# Editing a nanobody against ribosomal protein uS8

The target is small ribosomal subunit protein uS8 from the Microgenomates group: MVNYPIGDFLIKLKNAALAGRSEVVMPYSKLVFKVAELLKKEKYLRDIKKNEGDLVVDLAYMKKQPVLVEMKLVSKPGRRVYKKVDQLKKLKGLSFYIISTPEGVMTSKEAIKKNLGGEVISEIH

The starting nanobody, numbered sequentially along its chain: QLQLVESGGGLVQAGGSMRLSCAASRNIINYVVGWHRQAPGKQRELVAKILYRNPYYADSVKGRFTISRDNTKNTVYLQMNSLKVEDTAVYYCAASDLRTFETYWGQGTQVTVSS

Co-folded model of the target and the binder:
């Protein structure tokens, strides 16, 4: 099994959204928790809880439609994608991008504002 | 495949209002649709987008701009109120396919806010 907890978490969220489920449970890790916090700030998640070694998150729904509609992993095990600030500025479109930086997990907009490059984790609608 | 045509731009006094329209060449219900703008000498920035009935606004325009869509007319709107000189830019309509993430762009419409 490839160790990619962030990717596994994001795929679990996508699968739960497709199935109409609201809750996702997985083993707690600090990095996954930081990704969950970002997604809650951006209103893709409604709630985040720690429960005895597990991370429990609730997906946000609006009028019975999940707010998280689609997601694509950009970095993958064996093929990580890193971008400098100038390259992040060239990301176009209507997506949110999740970036892992030395100062934490954030959106590409926040990373640019802080003049930070990083690993491009995923593209989300 | 998807063509987008903006209209409604022009000259307006600060404090005024303007509505931009974006006509799509086909049904846009399965697209994220929105608006970017680019001021002279600056980078293009997201202004607003809407996915189904869930809008997003840049902090600089919250409370002043409203995005909406009319799926029966395949049209996206941006209502701009309380306009400021710094809102002067070329405004571009955009649509992203929900499944493929492919993004289509209009040619842009100029909005000029005079003091």
């Amino acid at each position: 099994m490839v160790n990619y907890p962030i990717g596994d978490f994001l795929i679990k969220l996508k699968n739960a959204a497709l199935a109409g489920r609201s809750e996702v449970v997985m083993p707690y890790s600090k990095l996954v928790f930081k990704v969950a916090e970002l997604l809650k700030k951006e209103k893709y998640l409604r709630d985040i809880k720690k429960n005895e070694g597990d991370l429990v998150v609730d997906l946000a729904y609006m009028k019975k439609q999940p707010v998280l509609v689609e997601m694509k992993l950009v970095s993958k095990p064996g093929r990580r994608v890193y971008k400098k600030v100038d390259q992040l500025k060239k990301l176009k479109g209507l997506s949110f991008y999740i970036i892992s930086t030395p100062e934490g997990v954030m959106t590409s907009k926040e990373a640019i504002k802080k003049n930070l490059g990083g690993e491009v984790i995923s593209e989300i609608h | 495949q998807l063509q987008l045509v903006e209209s409604g731009g022009g000259l307006v006094q600060a404090g005024g209002s303007m509505r931009l329209s974006c006509a799509a060449s086909r049904n846009i219900i399965n697209y994220v649709v929105g608006w970017h703008r680019q001021a002279p000498g600056k980078q293009r920035e997201l202004v607003a987008k809407i996915l189904y009935r869930n809008p997003y606004y840049a902090d600089s325009v919250k409370g002043r701009f409203t995005i909406s869509r009319d799926n029966t007319k395949n049209t996206v709107y941006l209502q701009m109120n309380s306009l400021k000189v710094e809102d002067t830019a070329v405004y571009y309509c955009a649509a992203s396919d929900l499944r493929t993430f492919e993004t289509y762009w209009g040619q842009g419409t100029q909005v000029t806010v005079s003091s």

Every structure and every change in binding described here comes from computation, with nothing measured in a lab.

Trial 1. True or false: asparagine in place of the binder's Phe101 weakens binding? Result: True, predicted binding is far weaker, so the starting design remains the baseline. From the CDR3 loop, the phenylalanine ring rests against two target strands, at Glu70, Met71 and Lys72 and at Glu123, Ile124 and His125. With asparagine, the binder cannot be placed reliably on the target. A small polar amide probably cannot cover so broad a surface.

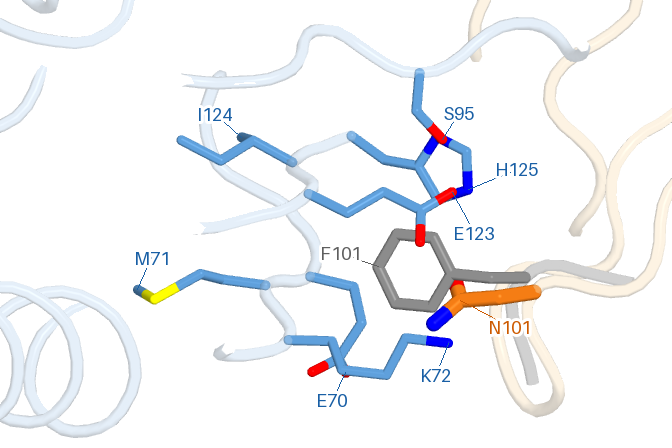
Asparagine (orange) in place of Phe101 (gray), overlaid on the baseline pose, with target residues including Met71, Ile124 and His125 in blue. Here and below, any dashes link polar atoms that lie close in one sampled model; the description keeps to bonds found in a majority of the models.

Trial 2. Should histidine in place of the binder's Phe101 be avoided? Result: Yes, predicted binding drops sharply. Histidine keeps a flat ring where phenylalanine met the two target strands, yet no convincing complex emerges. Its ring is smaller and more polar, which suggests that this patch needs hydrophobic bulk as well as an aromatic shape.

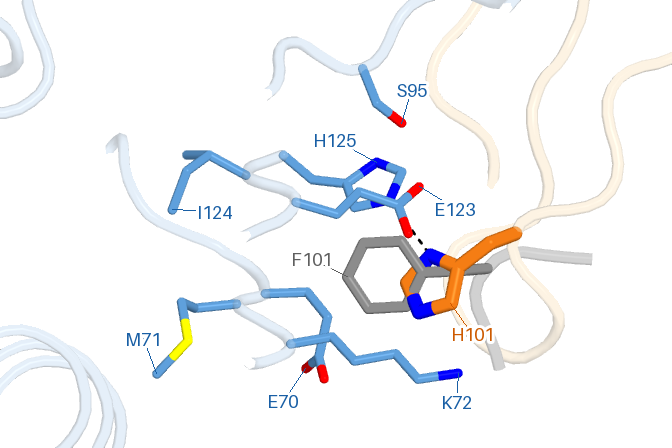
Histidine in place of Phe101, with target residues including Glu70, Met71 and His125.

Trial 3. Better, worse or tie: which tag fits isoleucine in place of the binder's Leu51? Result: Better, by prediction, and the edit joins the baseline. Both side chains sit against the target's Val69 and His125 from CDR2, while the backbone of binder Arg53 gains a hydrogen bond to target Lys63. Isoleucine is the same size as leucine but branches closer to the backbone, which may settle the loop in a more useful shape.

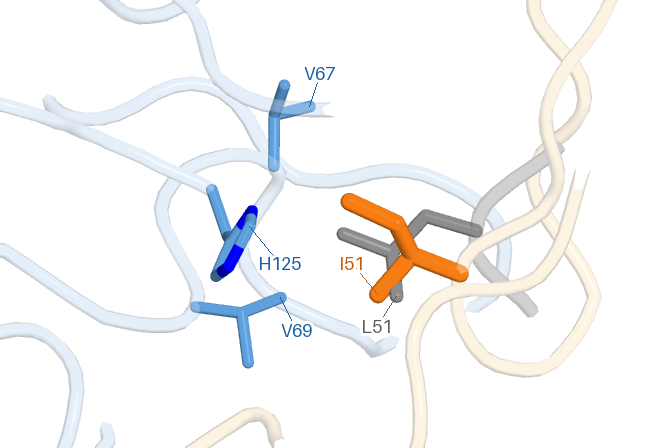
Isoleucine in place of Leu51, with target Val67, Val69 and His125.

Trial 4. If I order the binder with threonine in place of Val33, should I expect better or worse binding than the baseline? Result: Neither, it is predicted to be about the same, and valine stays. Either residue at this CDR1 position only grazes the target's Leu94. The two have similar shapes, and the added hydroxyl apparently has little to gain or lose here.

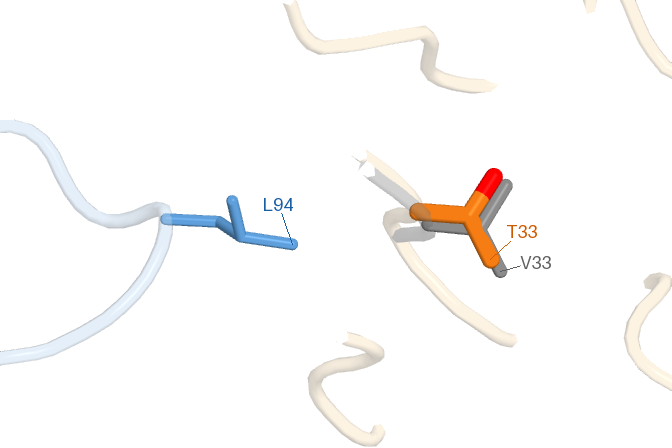
Threonine in place of Val33, with target Leu94.

Trial 5. Would phenylalanine in place of the binder's Tyr56 count as affinity maturation? Result: No, computed affinity stays roughly flat, and the baseline stands. This CDR2 tyrosine just brushes the target's Lys109, and phenylalanine makes no lasting contact. The hydroxyl that distinguishes them seems dispensable at the fringe of the interface.

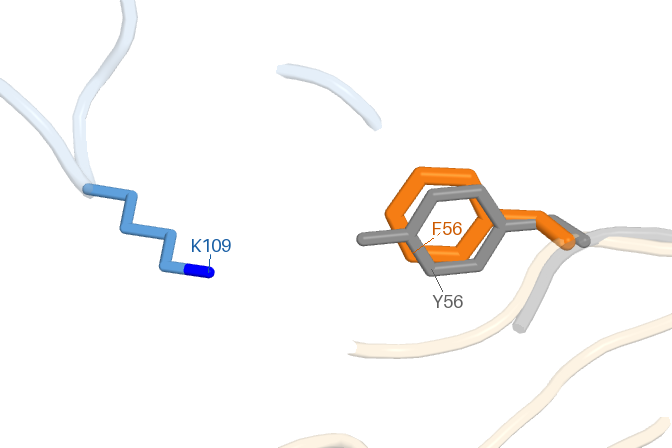
Phenylalanine in place of Tyr56, with target Lys109.

Trial 6. Does valine in place of the binder's Ile51 compromise binding? Result: No, modelled binding is about the same, though isoleucine stays. The shorter side chain holds on to target Val69 but no longer reaches His125. The backbone hydrogen bond from binder Arg53 to target Lys63 disappears, while binder Ser96 picks up contact with target Leu94. Valine shares isoleucine's branch next to the backbone, so that shape may matter more than either lost contact.

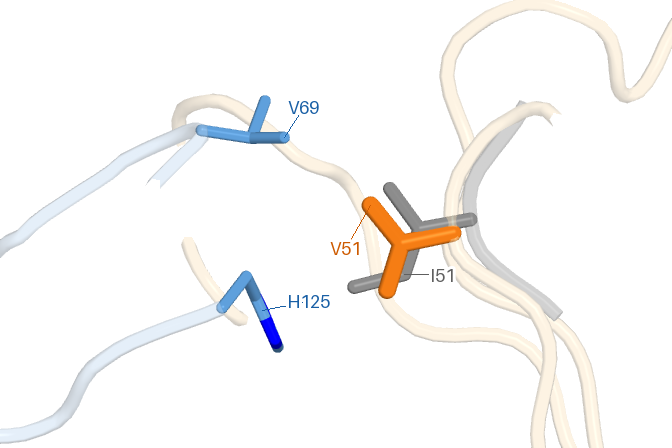
Valine in place of Ile51, with target Val69 and His125.

Trial 7. True or false: glycine in place of the binder's Asn54 makes it a weaker binder? Result: True, it is predicted to be weaker. Asparagine leans on the target's Met62, whereas glycine finds no consistent partner. Elsewhere in CDR2, Ile51 leaves target Val69 and His125, and binder Arg53 trades target Lys63 for Glu42, Lys43 and Tyr44. With no side chain and a freer backbone, glycine may let the loop wander.

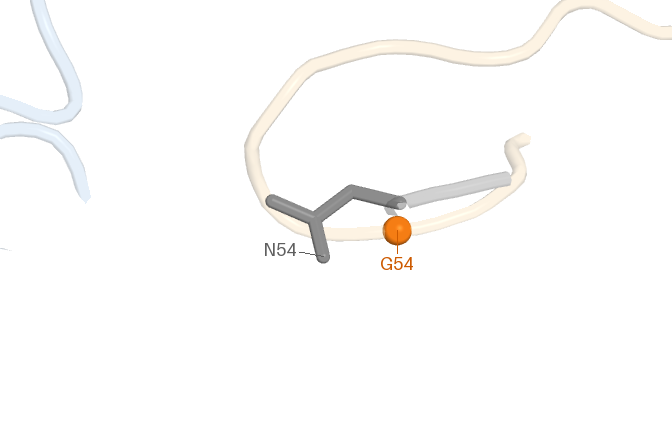
Glycine in place of Asn54, with the baseline binder overlaid on the variant's pose.

Trial 8. Should glutamate in place of the binder's Thr103 be avoided? Result: No, it boosts predicted binding and is carried forward alongside Ile51. In the previous baseline, this CDR3 threonine has no stable hold on the target. Glutamate lies against target Lys92 and hydrogen-bonds to the backbone of Gly93 and Leu94, probably because it combines reach with oxygens that accept bonds from backbone amides. The binder's His36 and Ser96 also gain contact with target Leu94, and its Asn54 adds a hydrogen bond to the backbone of target Met62.

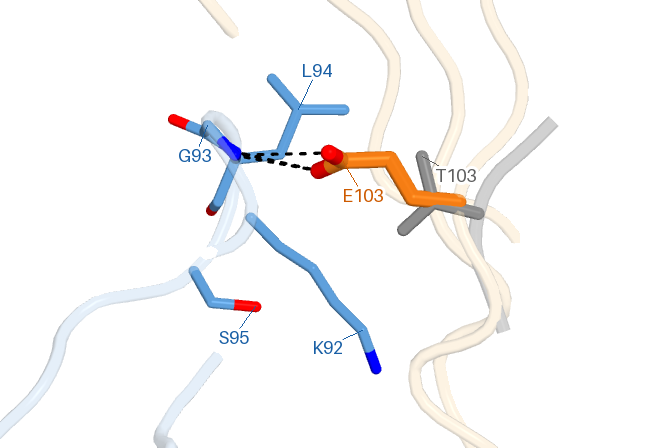
Glutamate in place of Thr103, with target Lys92, Gly93, Leu94 and Ser95.

Trial 9. How would you tag isoleucine in place of the binder's Lys49: better, worse or tie? Result: Worse, by a large predicted margin. This CDR2 lysine both presses against target Leu94 and hydrogen-bonds to its backbone. The variant yields no trustworthy bound arrangement. Isoleucine offers a greasy surface but is shorter and has no side-chain donor, so the missing bond is a plausible cause.

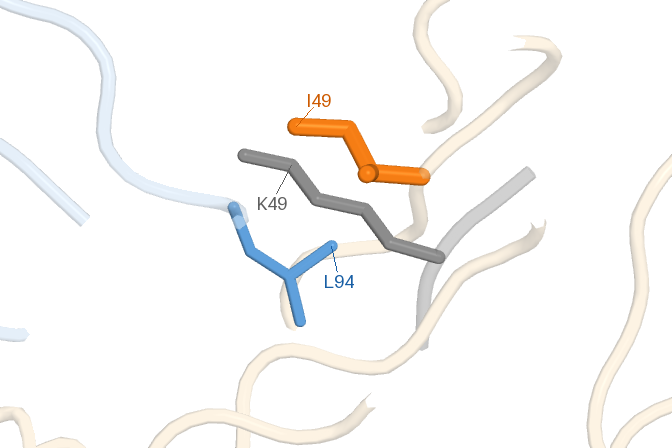
Isoleucine in place of Lys49, with target Leu94.

Trial 10. Suppose I order the binder with tyrosine in place of Val32: does it bind better or worse than the baseline? Result: Worse, computed binding falls steeply. Tyrosine touches the same target residues from CDR1 as valine does, Leu94 and His125. However, binder His36 loses its hydrogen bond to the backbone of target Gly93, and binder Ile51 loses target His125. The large ring may prop the two surfaces apart.

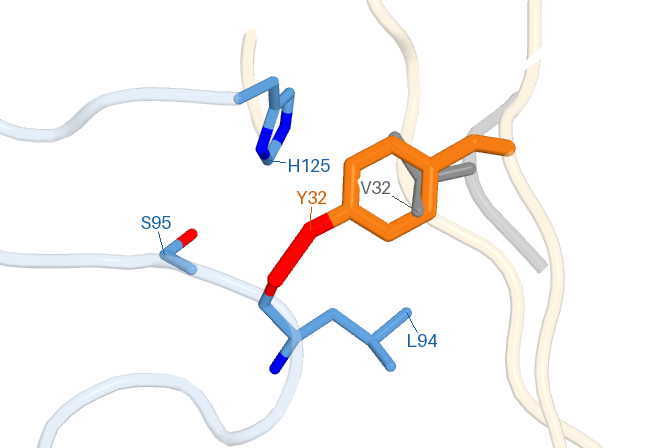
Tyrosine in place of Val32, with target Leu94, Ser95 and His125.

Trial 11. Is leucine in place of the binder's Ala95 an affinity-maturing edit? Result: No, predicted affinity hardly moves, and alanine stays. Both residues at this CDR3 position only skim target Leu94, so the extra bulk probably points away from the interface. Binder Arg99 gains a hydrogen bond to the backbone of target Val69, while binder Asn54 loses its bond to target Met62.

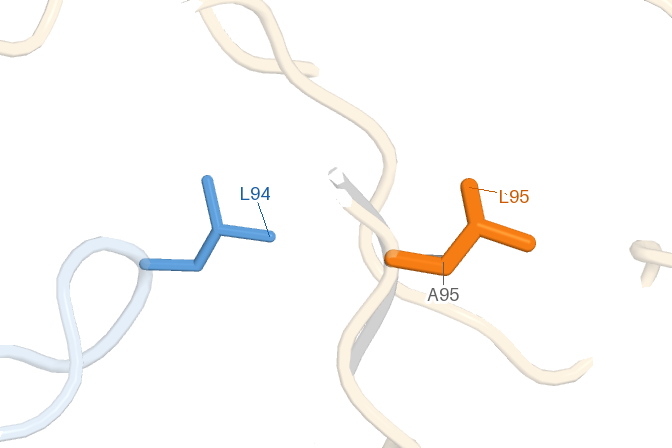
Leucine in place of Ala95, with target Leu94.

Trial 12. Does leucine in place of the binder's Asn54 compromise binding? Result: No, predicted binding holds about level, and the baseline is unchanged. Leucine gives up the hydrogen bond to target Met62 but still touches that residue, along with Lys63, Gln65 and Val67. The backbone of binder Ile51 also gains a hydrogen bond to target Gln65. These additions may make up for the lost bond.

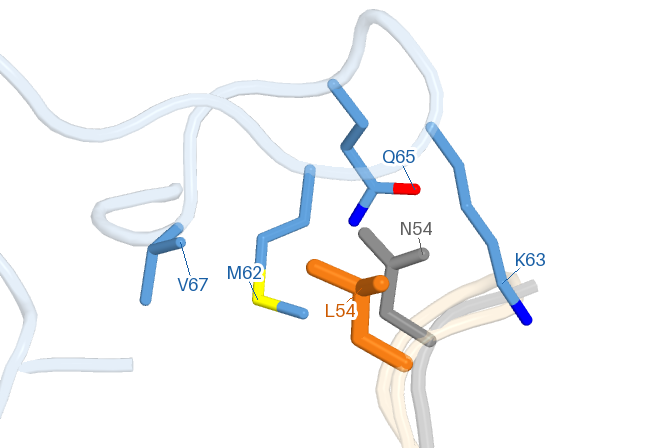
Leucine in place of Asn54, with target Met62, Lys63, Gln65 and Val67.

Trial 13. True or false: valine in place of the binder's Glu103 weakens binding? Result: True, modelled binding weakens. Glutamate's contact with target Lys92 and its hydrogen bonds to Gly93 and Leu94 give way to simple packing against Gly93. In the binder's framework, His36 loses its packing against that same loop, and binder Asn54 loses its bond to target Met62. Like threonine, valine appears too short for this position, and its side chain cannot hydrogen-bond.

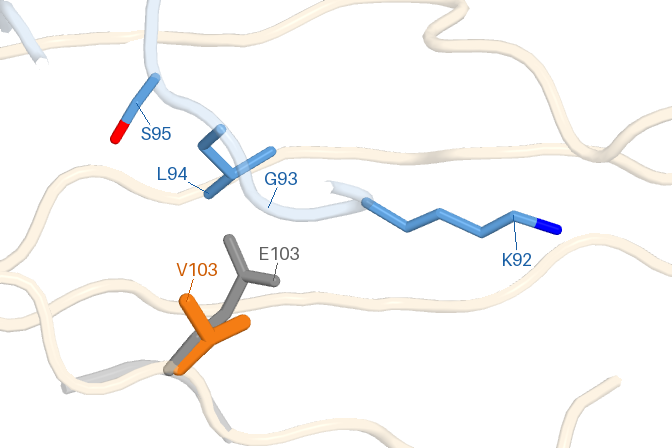
Valine in place of Glu103, with target Lys92, Gly93, Leu94 and Ser95.

Trial 14. Should a designer steer clear of proline in place of the binder's Phe101? Result: Yes, predicted binding drops a long way. In the baseline, phenylalanine covers the two target strands, and its backbone hydrogen-bonds to target Lys92. Proline merely grazes Lys92, and the binder shifts, with CDR2 gaining contacts at target Glu70 and His125 and losing others at Met62, Lys63 and Gln65. The missing aromatic ring is the likely problem, perhaps compounded by proline's constrained backbone.

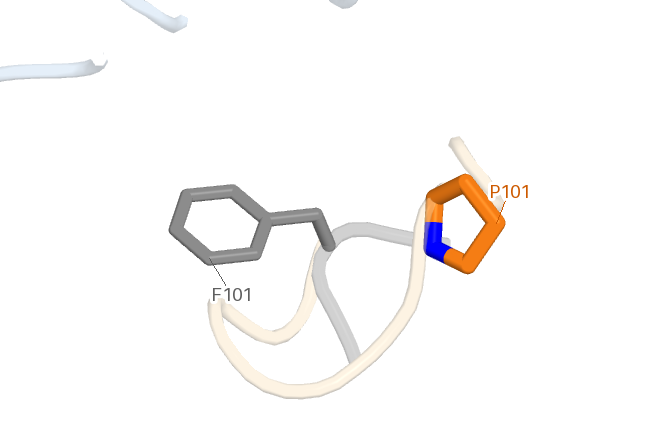
Proline in place of Phe101, with the baseline binder overlaid on the variant's pose.

Trial 15. Does glutamate in place of the binder's Phe101 earn the tag better, worse or tie? Result: Worse, and the predicted loss is large. Where phenylalanine spans the target strands, glutamate leaves the binder without a dependable placement. The patch includes the target's hydrophobic Met71 and Ile124 and acidic Glu70 and Glu123, so a negative charge is probably unwelcome despite the nearby lysines.

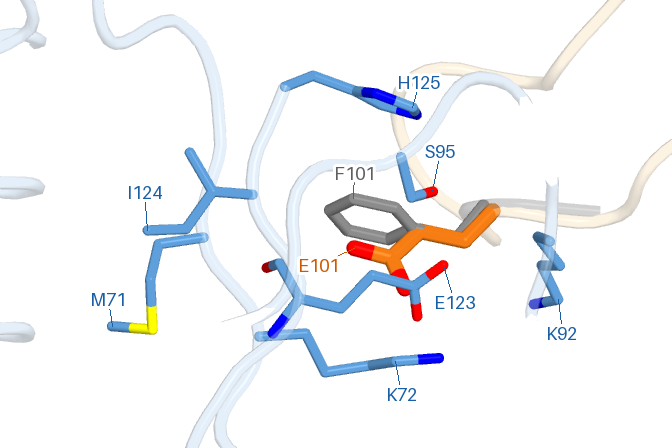
Glutamate in place of Phe101, overlaid on the baseline pose, with target residues including Met71, Lys72 and Glu123.

Trial 16. I'm considering a binder with tryptophan in place of Asn54: is it better or worse than the baseline? Result: Neither, expected binding is about the same, so asparagine stays. Tryptophan rests on target Met62 and Gln65 without asparagine's hydrogen bond. Binder Leu98 gains contact with target Val69, while binder Arg53 loses its backbone bond to target Lys63. The position seems roomy enough for very different side chains, provided they reach Met62.

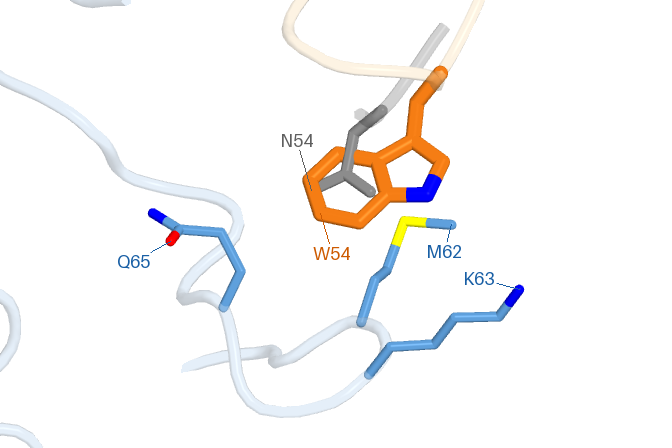
Tryptophan in place of Asn54, with target Met62, Lys63 and Gln65.

Trial 17. Would tyrosine in place of the binder's Ile51 mature affinity? Result: No, it erodes predicted affinity. Tyrosine keeps target Val69 and loses His125, but valine does that without penalty, so the likelier cause is a bulky ring disturbing its neighbors. Binder Val32 comes off target Leu94, and binder Tyr52 comes off target Val69, although binder Leu98 gains that contact. Binder Arg53 also ends up near target Lys63, putting two positive charges together.

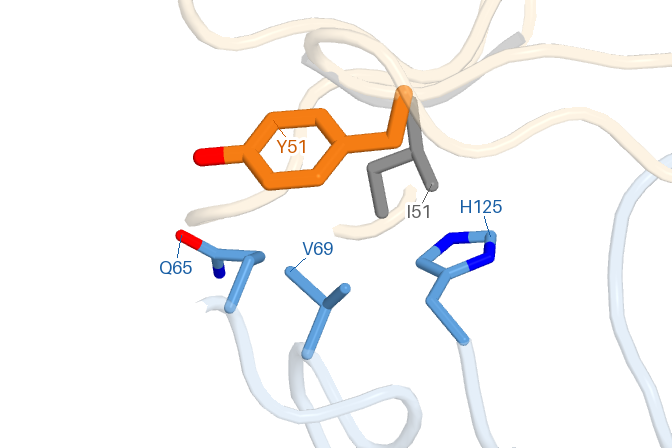
Tyrosine in place of Ile51, with target Gln65, Val69 and His125.

Trial 18. Is binding compromised by alanine in place of the binder's Val32? Result: No, computed binding is essentially intact, and valine stays. Alanine only just reaches target Leu94 and His125, which valine sits against. The binder's Ile51 loses target Val69 as its Leu98 gains it, and hydrogen bonds to target Met62 and Lys63 drop out. The contacts do not explain the tie, but this position seems to tolerate shrinking much better than growing.

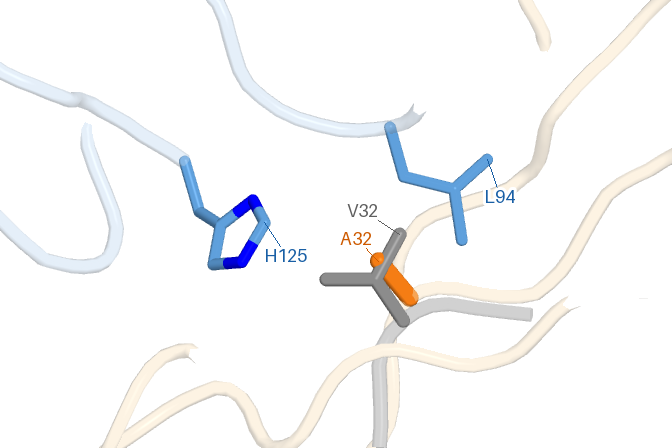
Alanine in place of Val32, with target Leu94 and His125.

The best design overall carries isoleucine in place of Leu51 and glutamate in place of Thr103. It is predicted to bind far better than the start, with a confidently modelled interface.

Its sequence is: QLQLVESGGGLVQAGGSMRLSCAASRNIINYVVGWHRQAPGKQRELVAKIIYRNPYYADSVKGRFTISRDNTKNTVYLQMNSLKVEDTAVYYCAASDLRTFEEYWGQGTQVTVSS

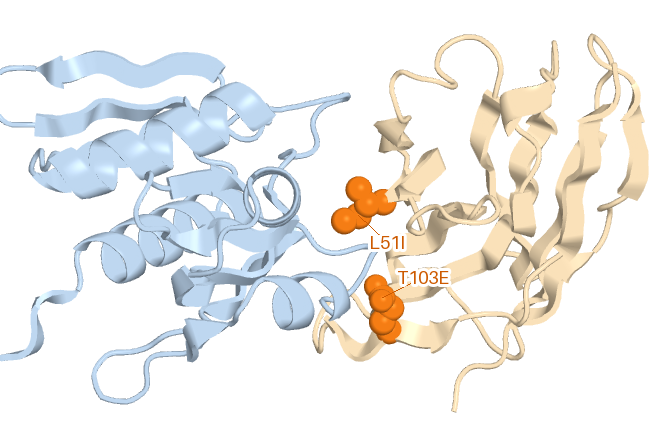
The whole final complex, with the target in pale blue, the binder in pale orange and the edited side chains, Ile51 and Glu103, as orange spheres.

So what does this target want from a binder? On the target strands around Met71 and Ile124, the predictions favor a large hydrophobic ring, supplied by binder Phe101. Along the target loop from Lys92 to Leu94, they favor polar side chains that reach the backbone and hydrogen-bond to it: the binder's Lys49 and Glu103, joined by His36, which no trial varies. Against target Val69, they favor a compact hydrophobic residue branched next to the backbone, isoleucine or valine, at binder position 51.

The predictions also favor a small side chain at binder position 32, beside target Leu94 and His125, and one that reaches target Met62 from binder position 54. The edits tried at binder positions 33, 56 and 95 make little predicted difference. The binder edits to avoid, by the same predictions, are smaller or more polar replacements for Phe101, short hydrophobic replacements for Lys49 or Glu103, tyrosine at 32 or 51, and glycine at 54.